Biochemist: The target is a thioesterase from an unclassified Pseudomonas, possibly just one domain of it. Where is the site?

Structural biologist: It covers a helical stretch and the loop that follows, with nearby strands contributing. Hydrophobic side chains lie there among acidic and basic ones.

Biochemist: The target sequence is MDRNTFTPEQIIEASEALIHRRPIIVRRQVRWGDCDPAQVVYTPRFAEYAVAAAAFFFDDVFGKAFIARRADKSFGYPLRALSFEFEKSLTPHELFDMRVEVSAIRSRTFELTITGLRLDGEVAFRCLFVPICIAVDERRALPLPAEVRTALEEYMAECTTA

The binder is a 123-residue nanobody, starting as QVQLVESGGGLAQAGGSLRLSCAASGRISSDDTMAWFRQPPGKEREFVAAGLGGFRRTYYADSVKGRFTISRDNAKNTVYLQMNSLKPEDTAVYYCAAFRFDRAWFYYETLYWGQGTQVTVSS

The predicted pose of the binder on its target:
Amino acid sequence: MDRNTFTPEQIIEASEALIHRRPIIVRRQVRWGDCDPAQVVYTPRFAEYAVAAAAFFFDDVFGKAFIARRADKSFGYPLRALSFEFEKSLTPHELFDMRVEVSAIRSRTFELTITGLRLDGEVAFRCLFVPICIAVDERRALPLPAEVRTALEEYMAECTTA
Amino acid sequence: QVQLVESGGGLAQAGGSLRLSCAASGRISSDDTMAWFRQPPGKEREFVAAGLGGFRRTYYADSVKGRFTISRDNAKNTVYLQMNSLKPEDTAVYYCAAFRFDRAWFYYETLYWGQGTQVTVSS
Repeated sequence: MDRNTFTPEQIIEASEALIHRRPIIVRRQVRWGDCDPAQVVYTPRFAEYAVAAAAFFFDDVFGKAFIARRADKSFGYPLRALSFEFEKSLTPHELFDMRVEVSAIRSRTFELTITGLRLDGEVAFRCLFVPICIAVDERRALPLPAEVRTALEEYMAECTTA
Repeated sequence: QVQLVESGGGLAQAGGSLRLSCAASGRISSDDTMAWFRQPPGKEREFVAAGLGGFRRTYYADSVKGRFTISRDNAKNTVYLQMNSLKPEDTAVYYCAAFRFDRAWFYYETLYWGQGTQVTVSS
């Protein structure tokens, strides 16, 4: 594959795309603005990458159910924990993939393992991404709704049979 | 402050078509989710169609899939619902709504609801 075909303006608007659904894999291009003067990605930018991958995951796995369930009733899934292990650098303009896997389902939380993969197959980073279910109006932790638990279990099952 | 105004409702025959429009009076981000809901007589409001993630993905209720199409014209700040092969059970007040996916809380925050437009389908 040649370098991606985006212009500078298109890179800003289309820097990421969903390329696979089970598991969810998001392809992203490192932008120059993500990097420090040593021309590697600034550490805090990895949190933004993980959030972006998780957003694609939430949209694909839960989006229809959340909207269809009457959007005037809100549960939120803010992060309780986010951690990274970094293995290889990412550099300007590099394309890389983020694979999202469900690694645990608990009473009020679940865990995503988000693996950053260089296109040559090397792991750039591993992220543990831990949302917690809350009632947005009351800001109180709640057990995962049954439909959310079911969707997570179905995702795990689909990923092992794909 | 944004207002959503629906139009294009009215009376249609079974098998006919209508196109609903939802015009926003202010700027809505191109990444916001736009959706249509409907409330049939004597029933609760129900989901019809949505364009999530700035319309990167669209979803439809099973009852309208293949017959209805949601679309968006960002330049005109307008969302459409093309309704084909109308049935009497499509009779309802149709509402446009805007939502924002909150990346800090990972939920869809309701931004605005429209006032609704009546669609009546006779047999």

Structural biologist: Numbering runs sequentially along each chain, with no antibody scheme. Every structure and outcome here is computed, and nothing is measured in a lab. Each step makes one substitution in the template, the best design so far.

Biochemist: How does L52->T, in the binder's CDR2, bind compared with the starting design?

Structural biologist: It is predicted to bind far more tightly. Leucine only rests against the target's D59 and G63, whereas threonine hydrogen-bonds to D59. The binder's R57 also gains a hydrogen bond to the target's D60 backbone. A small hydroxyl side chain probably suits this acidic spot better than a hydrocarbon. T52 enters the template.

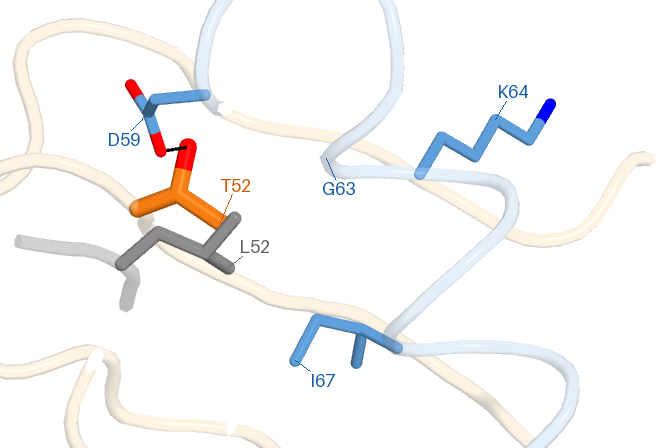
L52->T near the target's D59, G63, K64 and I67, with the old side chain gray, the new one orange and target residues blue. In every panel, a dashed line is a polar contact in that particular model; a bond that most other predictions lack is treated as absent in the text.

Biochemist: Which way does binding move with R57->P, also in CDR2?

Structural biologist: Sharply downward in the prediction. Although close to the target's like-charged R21 and R22, arginine makes a salt bridge and a backbone hydrogen bond with D60. Proline only grazes the area, and the binder's T52 loses its bond to D59. The lost polar contacts are a likely cause, so R57 stays.

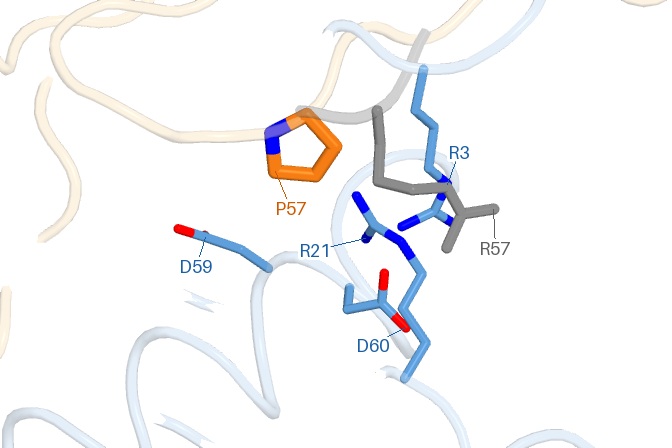
R57->P with the target's R3, R21, D59 and D60.

Biochemist: If S30->Y were built in CDR1, would it beat the template?

Structural biologist: Probably not; they are predicted to be about even. Neither serine nor tyrosine keeps a steady contact with the target, so the ring seems to have nothing to grip. The template keeps S30.

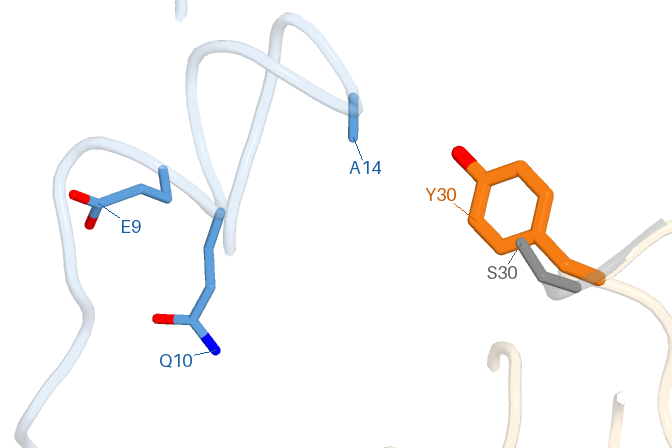
S30->Y with the target's E9, Q10 and A14.

Biochemist: Does F99->W, in CDR3, bring stronger binding?

Structural biologist: No, predicted binding weakens greatly. Phenylalanine lies against the target's I67 and R70, while tryptophan keeps only I67. The binder's T33, F47 and Y108 each lose a contact too. The larger ring may fit poorly and disturb its neighbours. F99 remains.

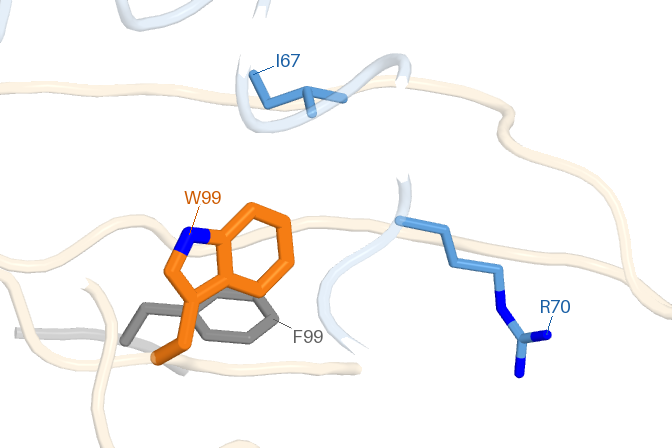
F99->W beside the target's I67 and R70.

Biochemist: How does R56->G, in CDR2, compare with the template?

Structural biologist: It is expected to bind more weakly. Arginine leans on the target's F56 and forms a salt bridge with D59, and glycine does neither. The binder's R57 picks up a bridge to D59, but apparently that cannot compensate. R56 stays.

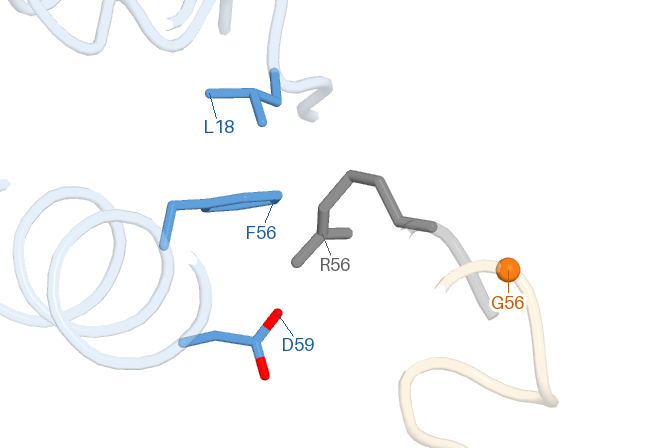
R56->G with the target's L18, F56 and D59.

Biochemist: In which direction does Y108->T, in CDR3, take binding?

Structural biologist: Steeply down, by the prediction. Tyrosine hydrogen-bonds to the target's D59 while nestling against G63, F66 and I67. Threonine bonds to R70 instead, and the binder shifts its pose. It keeps a hydroxyl but presumably lacks the reach and surface of the ring. The template retains Y108.

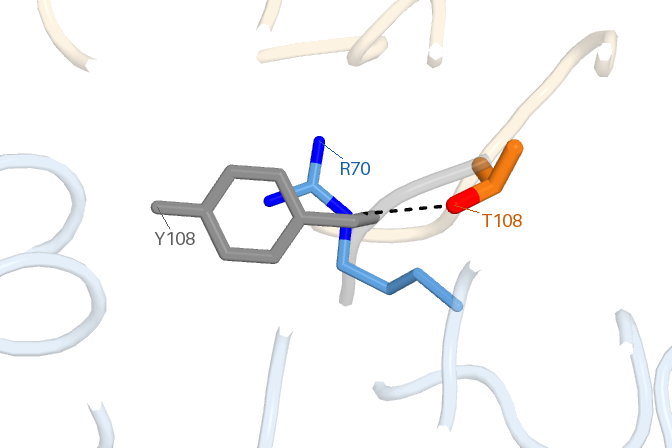
Y108->T near the target's R70, with the old binder laid onto the new pose.

Biochemist: Would a binder with F101->V, also in CDR3, outdo the template?

Structural biologist: Probably not; it is predicted to fall far short. Phenylalanine sits against the target's A55 and F58. With valine, the prediction cannot place the binder reliably, so there are no new contacts to interpret. Valine may be too short to cover that hydrophobic patch. F101 is kept.

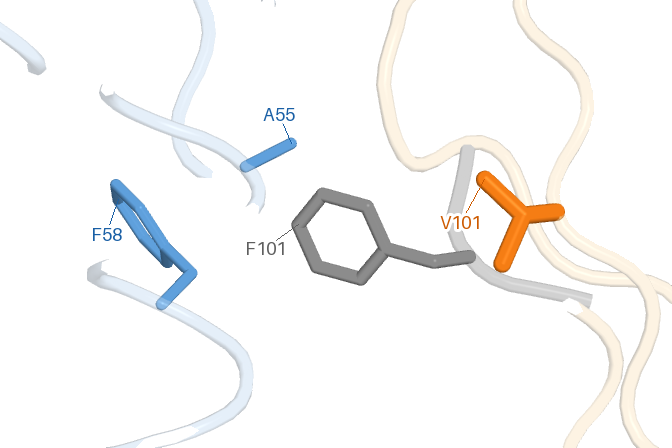
F101->V by the target's A55 and F58, with the variant laid onto the earlier design's pose.

Biochemist: Does T52->D, in CDR2, strengthen binding?

Structural biologist: No, modelled binding becomes much weaker. Threonine's hydrogen bond to the target's D59 gives way to two carboxylates close together, which likely repel. Of leucine, threonine and aspartate, only the neutral hydrogen-bond donor complements D59. T52 stays.

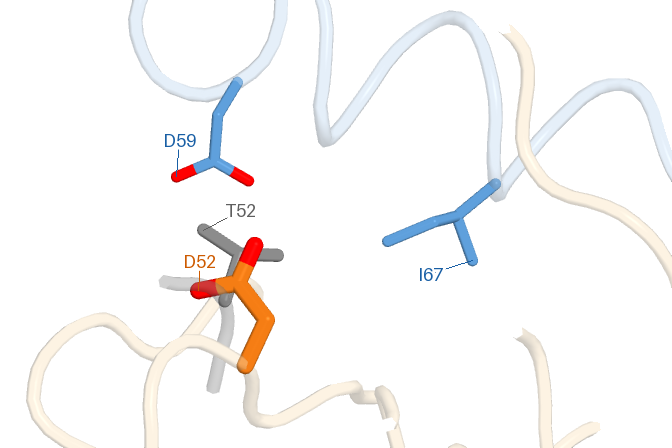
T52->D with the target's D59 and I67.

Biochemist: How does the CDR1 variant S29->A bind?

Structural biologist: About as the template does, according to the prediction. Neither residue has a lasting contact with the target. The binder's R57 loses its bond to the target's D60 backbone and its proximity to R22, with no evident net effect. The template keeps S29.

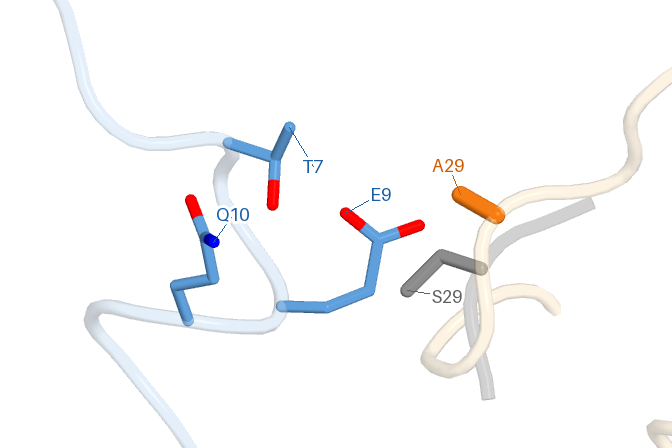
S29->A with the target's T7, E9 and Q10.

Biochemist: Does binding go up or down with Y59->L, in the binder's CDR2?

Structural biologist: Down, in the computed result. Tyrosine hydrogen-bonds to the backbone of the target's D59 and D60 and touches G63 and K64. Leucine retains only the K64 contact. Losing both the hydroxyl and the ring's reach plausibly explains the drop, and Y59 remains.

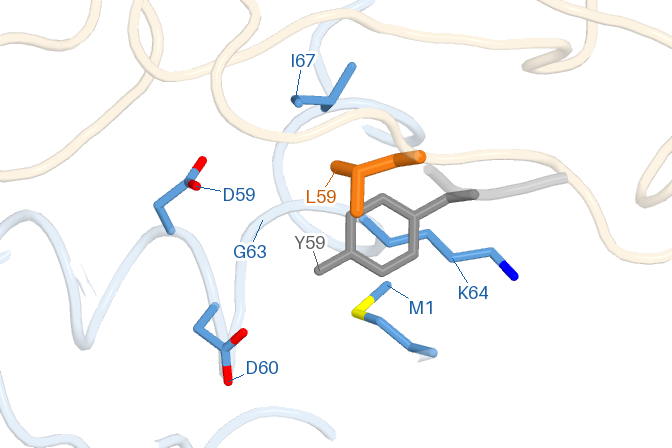
Y59->L with the target's M1, D59, D60, G63, K64 and I67.

Biochemist: Suppose A50->M were made in CDR2. Would it beat the template?

Structural biologist: Probably not; it is expected to fall short. Alanine just brushes the target's I67, and methionine presses against both G63 and I67. However, the binder's T33 loses I67, and its R56 loses the target's F56. The added bulk may unsettle the surrounding fit, so more contact at one position need not help. A50 stays.

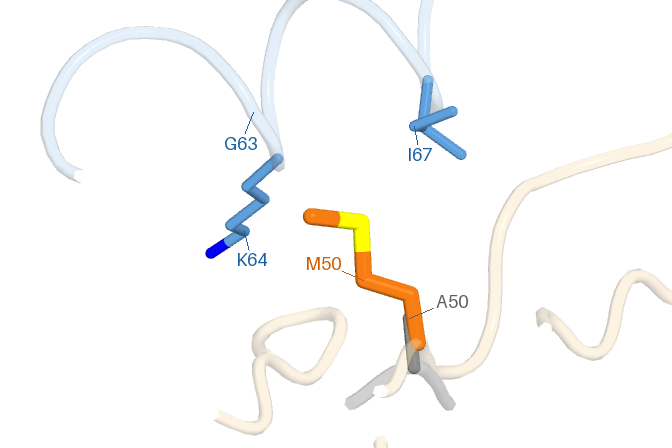
A50->M beside the target's G63, K64 and I67.

Biochemist: Does L111->D, in CDR3, give stronger binding?

Structural biologist: Yes, stronger binding is predicted. Leucine makes no steady contact, whereas aspartate forms salt bridges with R70 and K73 in the target's loop. Some contacts rearrange elsewhere, but pairing an acid with this basic patch is the likeliest source of the gain. D111 joins T52 in the template.

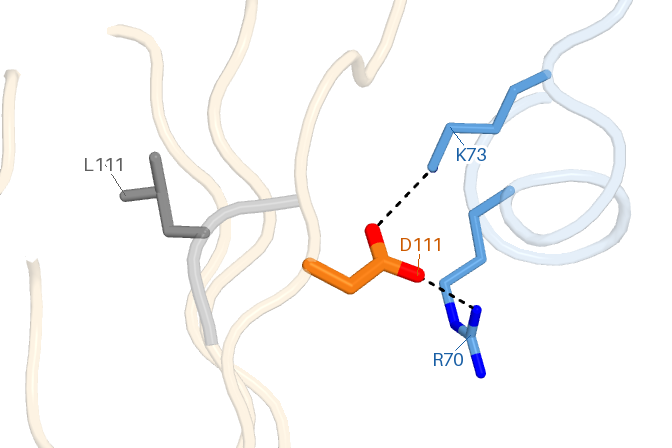
L111->D with the target's R70 and K73.

Biochemist: How does E109->R, also in CDR3, compare with that template?

Structural biologist: It is modelled to bind more tightly. Glutamate hardly reaches the target's K73, while arginine hydrogen-bonds to that residue's backbone. Charge alone would suggest the opposite outcome near a lysine, but a long donor can probably exploit the backbone carbonyl. R109 is carried forward with T52 and D111.

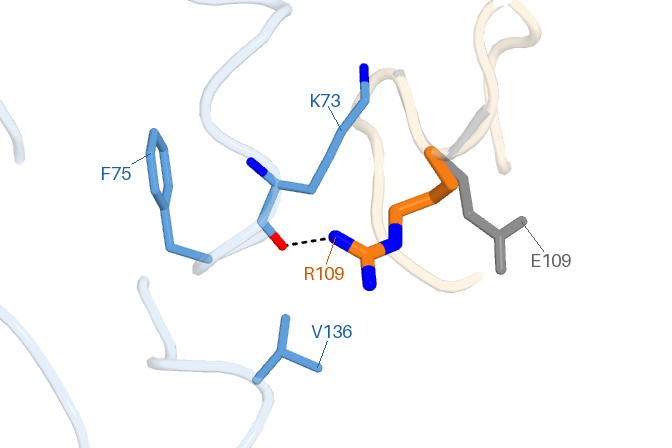
E109->R with the target's K73, F75 and V136.

Biochemist: Which way does R103->K, in CDR3, move binding?

Structural biologist: Downward, the prediction says. Arginine forms a salt bridge with the target's E16 and lies along V51, A52 and A55. Lysine keeps the charge but touches only V51. The broad, flat guanidinium group seems to matter, so R103 stays.

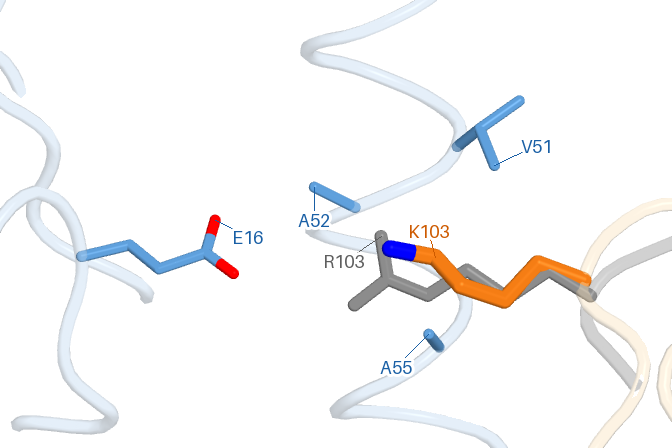
R103->K with the target's E16, V51, A52 and A55.

Biochemist: Would R57->L, in CDR2, beat the template if built?

Structural biologist: Probably not; predicted binding is far weaker. Leucine still touches the target's R21 and D60 and removes the like-charge pairing with R21 and R22, but it forfeits the salt bridge and backbone hydrogen bond to D60. Together with proline, this suggests that arginine's polar contacts outweigh any repulsion. R57 remains.

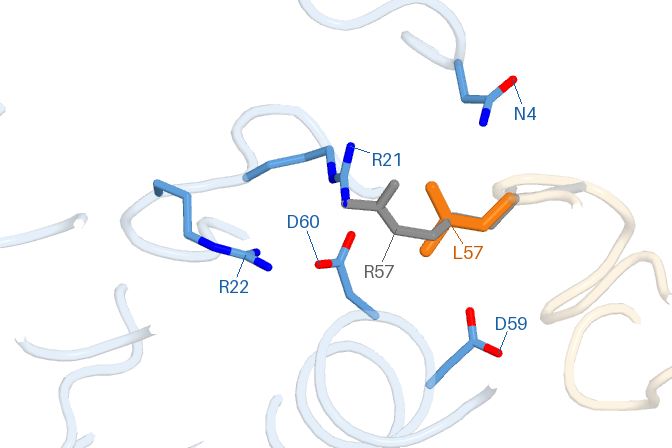
R57->L with the target's N4, R21, R22, D59 and D60.

Biochemist: Does D111->E, in CDR3, tighten binding?

Structural biologist: No, predicted binding roughly matches the template's. In this template, aspartate's salt bridge is with the target's K73. Glutamate preserves it and also rests against that lysine, while the binder's Y108 loses a backbone hydrogen bond to it. Charge appears to count for more than length here. D111 is kept.

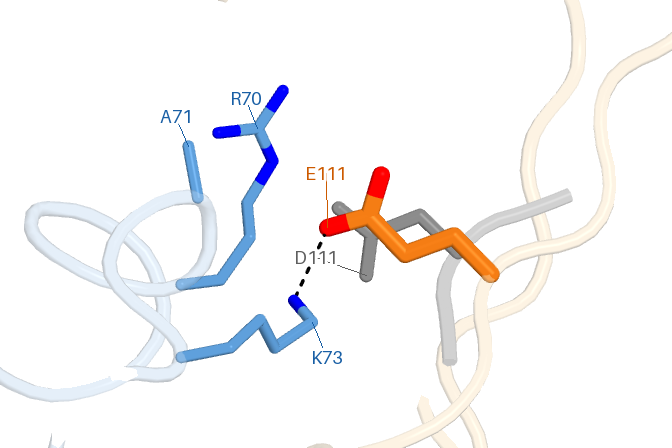
D111->E with the target's R70, A71 and K73.

Biochemist: How does G53->N, in CDR2, bind relative to the template?

Structural biologist: Much more weakly, as modelled. Glycine's backbone hydrogen-bonds to the target's D59. Asparagine loses that bond and only skims F56 and D59, and the binder's R56 loses its contacts with the target's L18 and R21. The loop may need glycine's small size or backbone freedom. G53 stays.

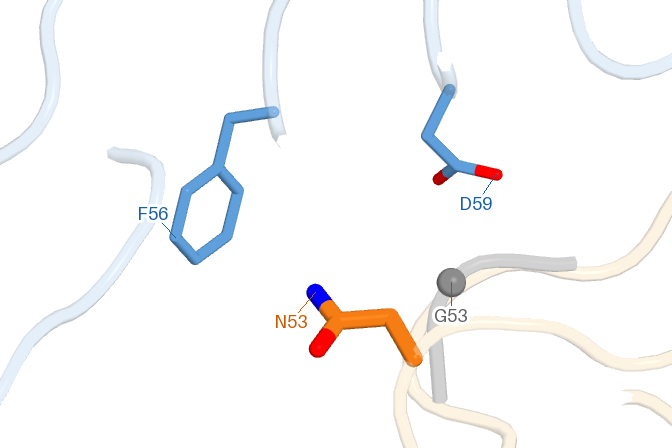
G53->N beside the target's F56 and D59.

Biochemist: Which design is best overall?

Structural biologist: The one combining L52->T, L111->D and E109->R. It is predicted to bind far better than the start, with a confidently modelled interface. Its sequence is QVQLVESGGGLAQAGGSLRLSCAASGRISSDDTMAWFRQPPGKEREFVAAGTGGFRRTYYADSVKGRFTISRDNAKNTVYLQMNSLKPEDTAVYYCAAFRFDRAWFYYRTDYWGQGTQVTVSS

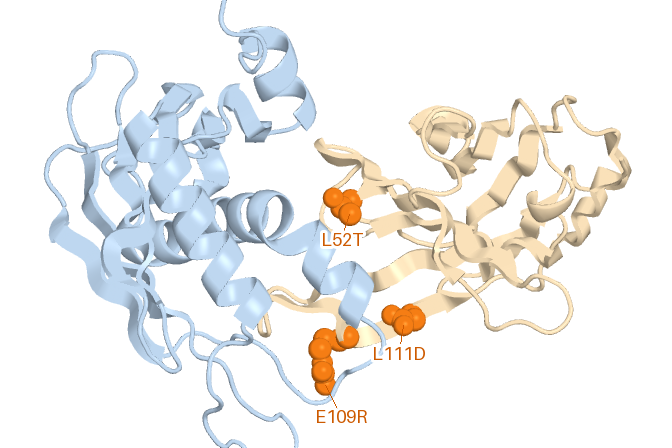
The whole final complex, with the target pale blue, the binder pale orange and the side chains that differ from the start as orange spheres.

Biochemist: So what does this target want from a binder?

Structural biologist: The predictions favor hydrogen-bond donors and positive charge around the target's D59 and D60. CDR2 supplies these through the small hydroxyl of T52, the backbone of G53, and arginines at 56 and 57. Tyrosine is preferred to leucine at binder position 59.

In CDR3, they favor F99, F101 and Y108 over the replacements tried, although F101 is not among the final model's contacts. The binder's W105, F106 and Y107 cover a largely hydrophobic surface that includes the target's F58, F66, Y77 and P78, but no step tests them. Arginine suits position 103, facing the target's E16, and position 109, facing the K73 backbone. Either acid at 111 can pair with K73.

The predictions argue against an acid at binder position 52, extra bulk at 50, 53 or 99, and smaller side chains at 101 or 108. They also discourage giving up the interface arginines, even for lysine at 103. The substitutions at 29 and 30, which make no steady contact with the target, offer no predicted gain.